A methionine sat on one strand of the target, at the end of a nonpolar run of proline, isoleucine and leucine and just ahead of an arginine and a lysine. The target was an AraC-type arabinose-binding/dimerisation domain-containing protein from Chaetothyriales, and the binder was a 76-residue helical minibinder. All structures and binding outcomes described here came from computational prediction, and none was measured.

Target sequence: MPVETKTRDTGEKPPTSAFVTNGRAGVDSINGTKQMGVFAGGQVYLDPILMRKDITIVHVNFEPCARTHWHKHEGGQLLKVTAGSGWVCDQGEKPRRISVGDIIWCPPDGIHWHGADDGTFMSHEAISFGRLDWYDPVTDEVYAAKT

Starting binder sequence: MHVQDFIYDVMENLSRKNKKALKKLYKKGKKEELIDLIIDIAAEENPEYVEENYDEIVKVLKKNVYLYVYSFVVNR

Predicted starting complex, target first:
Amino acid sequence: MPVETKTRDTGEKPPTSAFVTNGRAGVDSINGTKQMGVFAGGQVYLDPILMRKDITIVHVNFEPCARTHWHKHEGGQLLKVTAGSGWVCDQGEKPRRISVGDIIWCPPDGIHWHGADDGTFMSHEAISFGRLDWYDPVTDEVYAAKT
Amino acid sequence: MHVQDFIYDVMENLSRKNKKALKKLYKKGKKEELIDLIIDIAAEENPEYVEENYDEIVKVLKKNVYLYVYSFVVNR
């Protein structure tokens, strides 16, 4: 079926695109474990790429065993694994293994955690929408429930 | 209005002078001074909101101030 179209207005100046650079070369990472207190099991380093009220993009590097606290994003969170392997877990569900190349959609208001495997580091992009709420730590007992 | 949205609005509308001051404190690693300055800036804009929500603003900033200042001030 043809898509309905409109003629765009040319008299008003619309918002313009943000130009996001390809990397963070030469920029020090934020140690999320030490500075934010919402990670467990090891060091987590953050490279913020884009920070807006409605959307954030952060490259995240997890040392082995390191993981987020439980948390949710009002509008959801997309994870793209860029290196290594790890786990994602929705509240009430068993952890699922993730590896390089995987894309994970954590739905709006879904409470989850994610982090590295115990035998390897993991890196992912995180594209998050809306407000972020942090909850309690993922304990070693919860983390060990990987099956 | 949620405290997180309020803080984002403050950071998005920082004056050139305030960005300079925050950048200097960030480079020196002055976390508590960064938090204090952001609260002062926010109180100039909306003193009643800051008074009513002070404890929550402090909690959010303690977790996030380096991320906010880096993203809105340093990484530009």

Each step made one or more substitutions in the best design so far, called the parent, and compared the result with it. The first parent was the starting design, which could not be placed on the target with confidence.

The first step made Y8S in helix 1 of the binder, and predicted binding was reduced. A large aromatic side chain gave way to a small polar one, but neither design had a reliable placement, so no contacts could explain the difference. Tyr8 stayed.

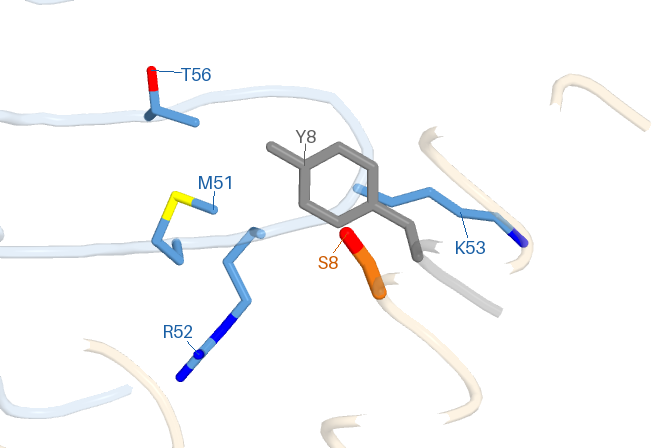
Y8S, with the old side chain in gray, the new one in orange, and target residues Met51, Arg52, Lys53 and Thr56 in blue. Only one of the repeated predictions is pictured each time, with dashes for its possible hydrogen bonds; the text goes by what most predictions agree on, which may be fewer bonds.

Step 2 combined H2D in the binder's opening loop, Q4K in helix 1 and S71I in helix 4, which together reduced predicted binding. Adding charges near the N-terminus and a branched hydrophobic residue near the C-terminus left the binder's position uncertain. No single substitution could be blamed, and all were dropped.

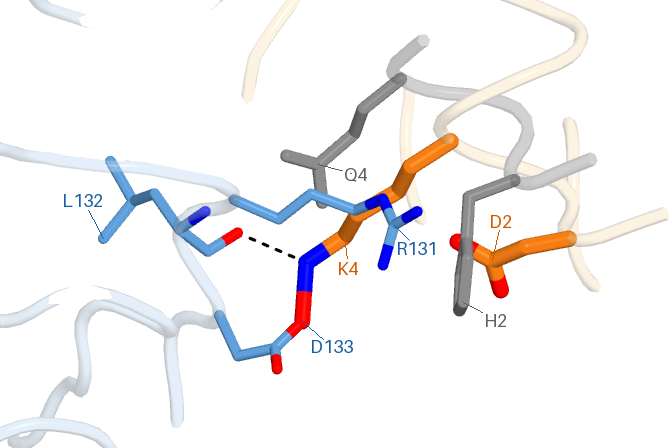
Q4K and H2D beside target residues Arg131, Leu132 and Asp133.

With Q4M and E12K in helix 1 and F72I in helix 4, step 3 also reduced predicted binding. The set removed an amide, reversed a charge and replaced an aromatic ring. Again there was no dependable interface to interpret, and the starting design remained the parent.

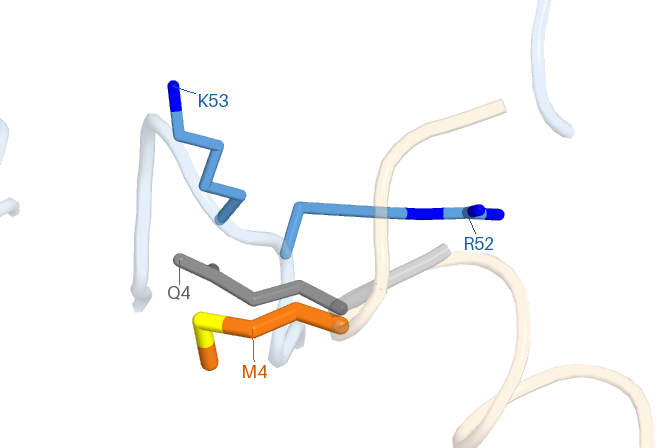
Q4M near target Arg52 and Lys53, with the old binder laid onto the new pose.

Step 4 tried H2E in the opening loop, D5E in helix 1 and Y68L in helix 4. Predicted binding was reduced. The variant still had no settled position on the target, leaving the cause unknown, and it was set aside.

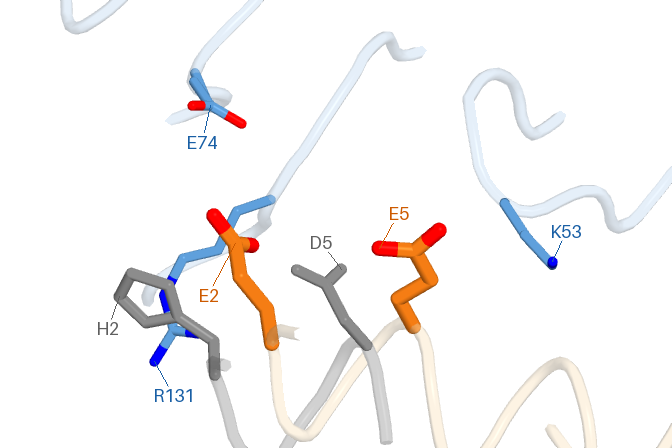
D5E and H2E with target residues Lys53, Glu74 and Arg131.

Step 5 made S71Y in helix 4, and predicted binding improved. The binder now took up a defined position, with Tyr71 lying against target Pro48, Leu50 and Met51 and hydrogen bonding to the Met51 backbone. Tyrosine probably suited this strand because its ring can cover nonpolar side chains while its hydroxyl reaches exposed backbone. Isoleucine had brought no such placement in step 2, although it was not tested alone. Tyr71 was carried forward.

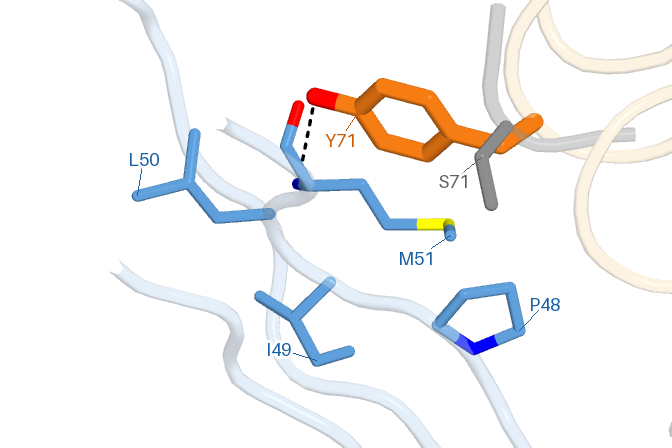
S71Y with target residues Pro48, Ile49, Leu50 and Met51.

One helical turn away, L67M improved predicted binding in step 6. Binder Leu67 had touched target Pro48 and Met51. Met67 kept both and also reached Ile30, Met36, Leu46 and Val58, while binder Tyr71 picked up target Ile49. Methionine is longer and more flexible than leucine, which may have let it fit further into this hydrophobic patch. The variant became the parent.

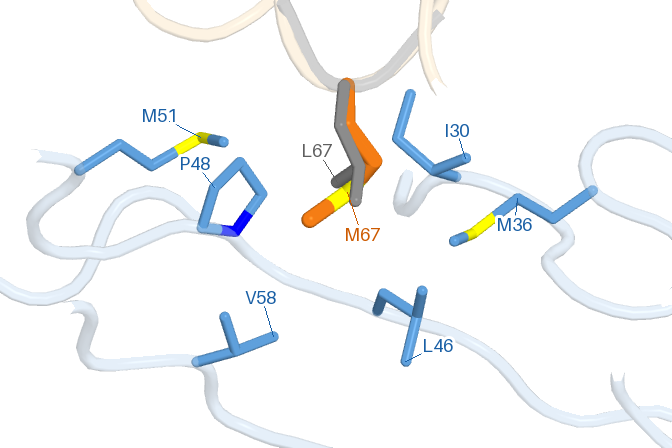
L67M among target residues Ile30, Met36, Leu46, Pro48, Met51 and Val58.

Step 7 introduced N75L in the binder's closing loop and improved predicted binding. Asn75 had grazed target Gly23 and Val27, whereas Leu75 grazed Pro48. A nonpolar side chain may have been a better neighbour for the proline, but such faint contacts explained little. Leu75 was kept.

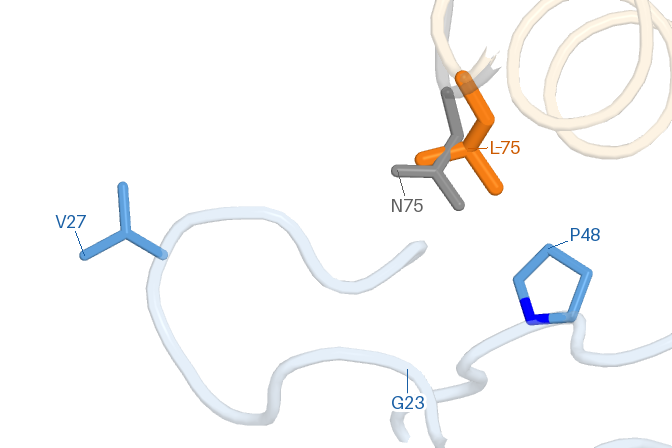
N75L with target residues Gly23, Val27 and Pro48.

In step 8, E32D in helix 3 left predicted binding essentially unchanged. Neither side chain made lasting contact with the target, and the shorter one carried the same negative charge. The parent retained Glu32.

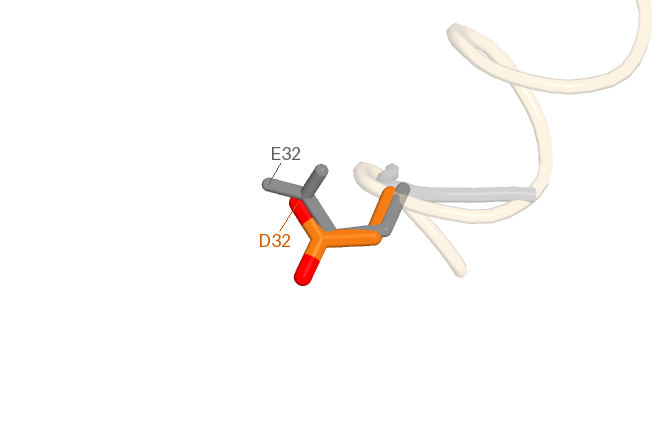
E32D, with no target residue close enough to be drawn.

Step 9 placed F72H in helix 4, and predicted binding was reduced. Both rings only brushed target Met51, so the contacts did not account for the loss. The more polar histidine may have been less suitable beside a methionine. Phe72 stayed.

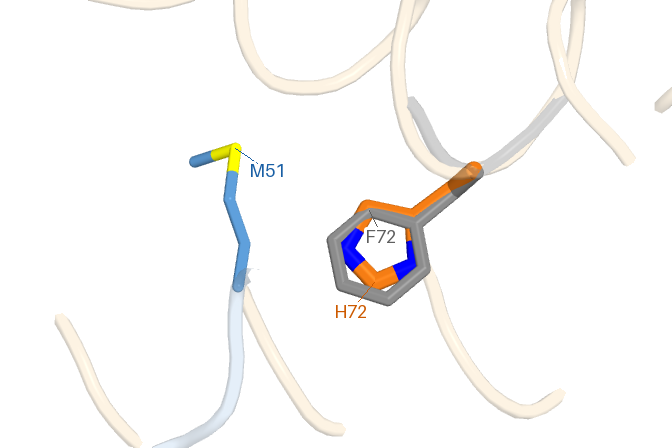
F72H next to target Met51.

Step 10 made Y8A in helix 1, which greatly reduced predicted binding. In the parent, Tyr8 rested against target Met51, Arg52 and Lys53. With alanine there, the binder could no longer be placed reliably. Like serine earlier, alanine was probably too short to reach this stretch of the target, and it was discarded.

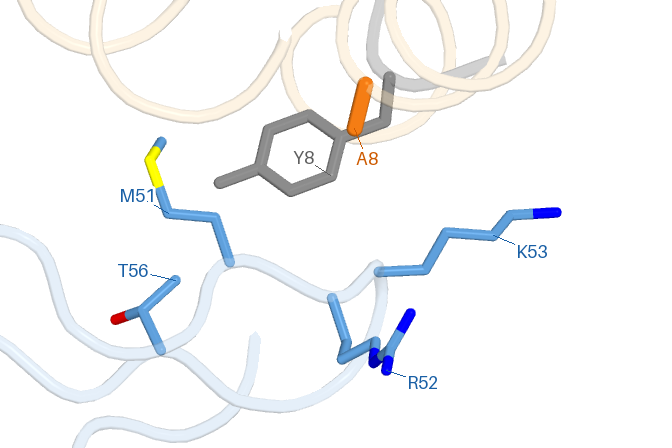
Y8A with target residues Met51, Arg52, Lys53 and Thr56.

H2Y in the opening loop, D5R in helix 1 and Y66F in helix 4 came together in step 11. Predicted binding was sharply reduced. Binder His2 had hydrogen bonded to target Arg131, Asp5 had lain against target Lys53, and Tyr66 against target Gln35, but the variant had no trustworthy placement. Arginine may have been repelled by Lys53, though the loss of the histidine or the tyrosine hydroxyl could also have mattered. None of the three was retained.

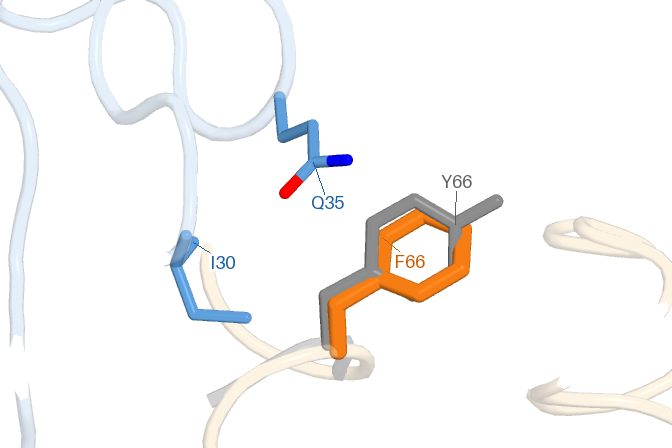
Y66F near target Ile30 and Gln35, with the variant laid onto the parent's pose.

Step 12 joined Y8L in helix 1, N46D in a loop and Y70K in helix 4, and predicted binding improved. Binder Lys70 preserved the tyrosine's contacts with target Ile30 and Pro48, adding a hydrogen bond to the Asp28 backbone and a salt bridge with Asp47. Lysine can serve such a mixed surface with its hydrocarbon stem and charged tip. Binder Leu8 held on to target Lys53 but gave up Met51 and Arg52, and binder position 46 made no stable contact before or after.

Elsewhere, binder Tyr66 gained target Ile30, while target Met51 lost its contact with Met67 and its hydrogen bond with Tyr71. Lys70 was a plausible source of the net gain, but no variant isolated it. All three substitutions went forward.

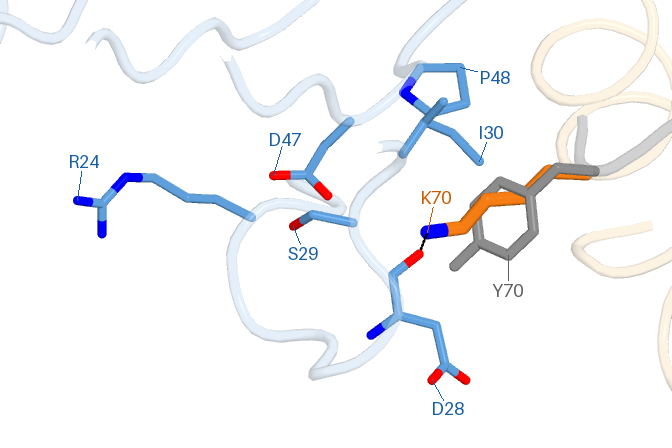
Y70K with target residues Arg24, Asp28, Ser29, Ile30, Asp47 and Pro48.

Lengthening an amide side chain in helix 4 through N64Q improved predicted binding in step 13. Binder Asn64 had lightly touched target Met36, and Gln64 extended that light contact to Met51, Leu132 and Trp134. Binder Met67 also settled back against target Met36 and Met51. The extra reach may have helped seat the helix, and Gln64 entered the parent.

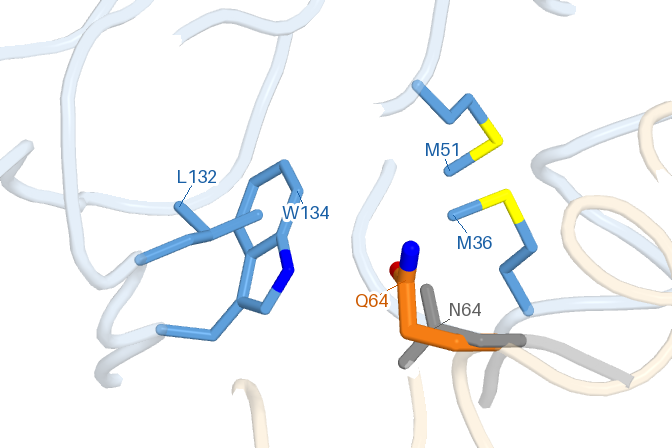
N64Q among target residues Met36, Met51, Leu132 and Trp134.

Step 14 made K20R and K28A in helix 2 and E33D in helix 3, leaving predicted binding about the same. None of these positions engaged the target consistently in either design, which fitted the result. The parent was kept as it was.

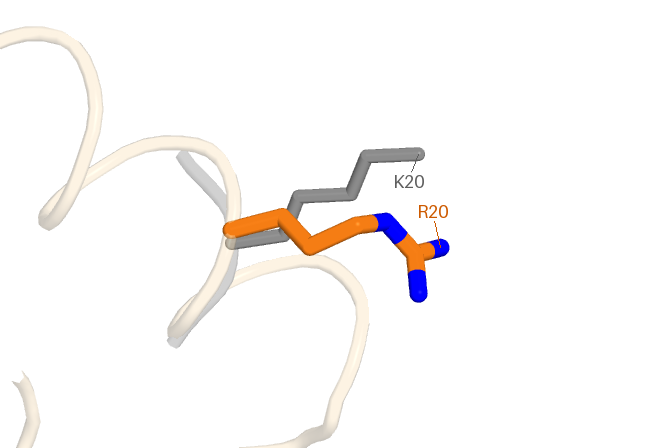
K20R, with no target residue near enough to appear.

Step 15 combined N13G in helix 1, K59D and K62T in helix 4, and R76D at the C-terminus. Predicted binding improved. Binder Lys62 had skimmed target Gln35, and Thr62 skimmed both Gln35 and Met36, while the other positions had no persistent contact. These small differences did not explain the gain. The set made the binder considerably more negative, which might have suited a site containing several basic residues. All four substitutions were adopted.

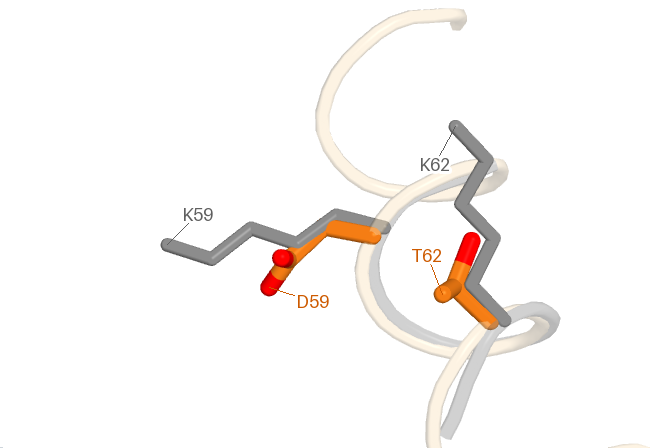
K62T and K59D, with no target residue close enough to be drawn.

In step 16, L8Q in helix 1 left predicted binding roughly unchanged. Binder Leu8 had contacted target Lys53, whereas Gln8 lay along both Arg52 and Lys53 and hydrogen bonded to the Met51 backbone. Binder Gln64 also formed a hydrogen bond with target Trp134. Polar groups must shed water to pair with each other, a cost that may have cancelled the benefit. Leu8 stayed.

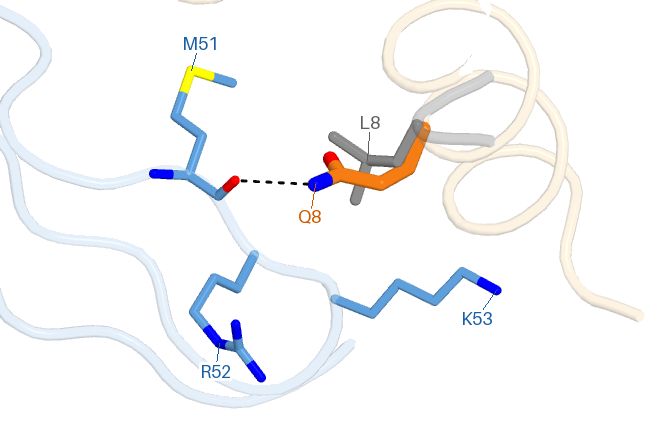
L8Q with target residues Met51, Arg52 and Lys53.

The best design overall was the one from step 15, carrying Y8L, N13G, N46D, K59D, K62T, N64Q, L67M, Y70K, S71Y, N75L and R76D. Its predicted binding was greatly improved over the start, and its interface was modelled with confidence.

Final binder sequence: MHVQDFILDVMEGLSRKNKKALKKLYKKGKKEELIDLIIDIAAEEDPEYVEENYDEIVDVLTKQVYMYVKYFVVLD

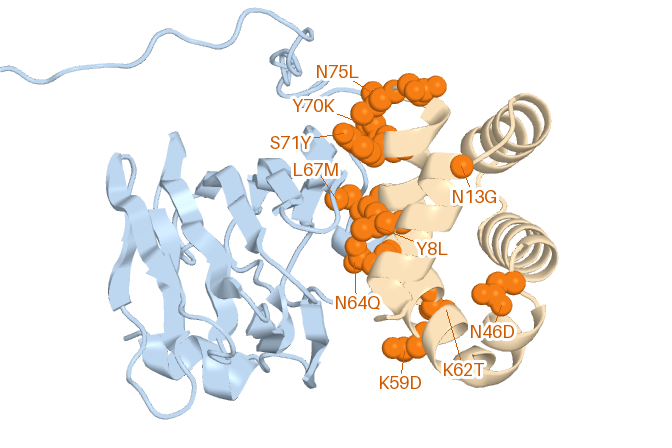
The final complex, with the target in pale blue, the binder in pale orange and side chains that differ from the start as orange spheres.

Against this target, the predictions favored a helix laid across the hydrophobic surface around target Pro48 and Met51. The clearest preferences in the binder were tyrosine at 71 to cover the strand, flexible methionine at 67 to reach the adjoining nonpolar residues, glutamine over asparagine at 64 and leucine over asparagine at 75. Binder Tyr68 and Phe72 also leaned on target Met51, Tyr66 on Ile30 and Gln35, and Lys63 on Val38 and Trp134. Lysine at 70, supported only as part of a group, combined nonpolar contact with a hydrogen bond to the target Asp28 backbone, although its salt bridge did not persist in the final model.

Around that core, the favored design made polar links from binder His2 to target Arg131, from Gln4 and Lys31 to the backbones of target Leu132 and Gln35 respectively, and from Asp9 to target Lys53, with binder Asp5 alongside. Binder position 8 appeared to need enough length to reach Lys53, which tyrosine, leucine and glutamine all supplied. The predictions disfavored alanine or serine at 8, histidine at 72 and the combination of H2Y, D5R and Y66F, and they did not reward every added hydrogen bond.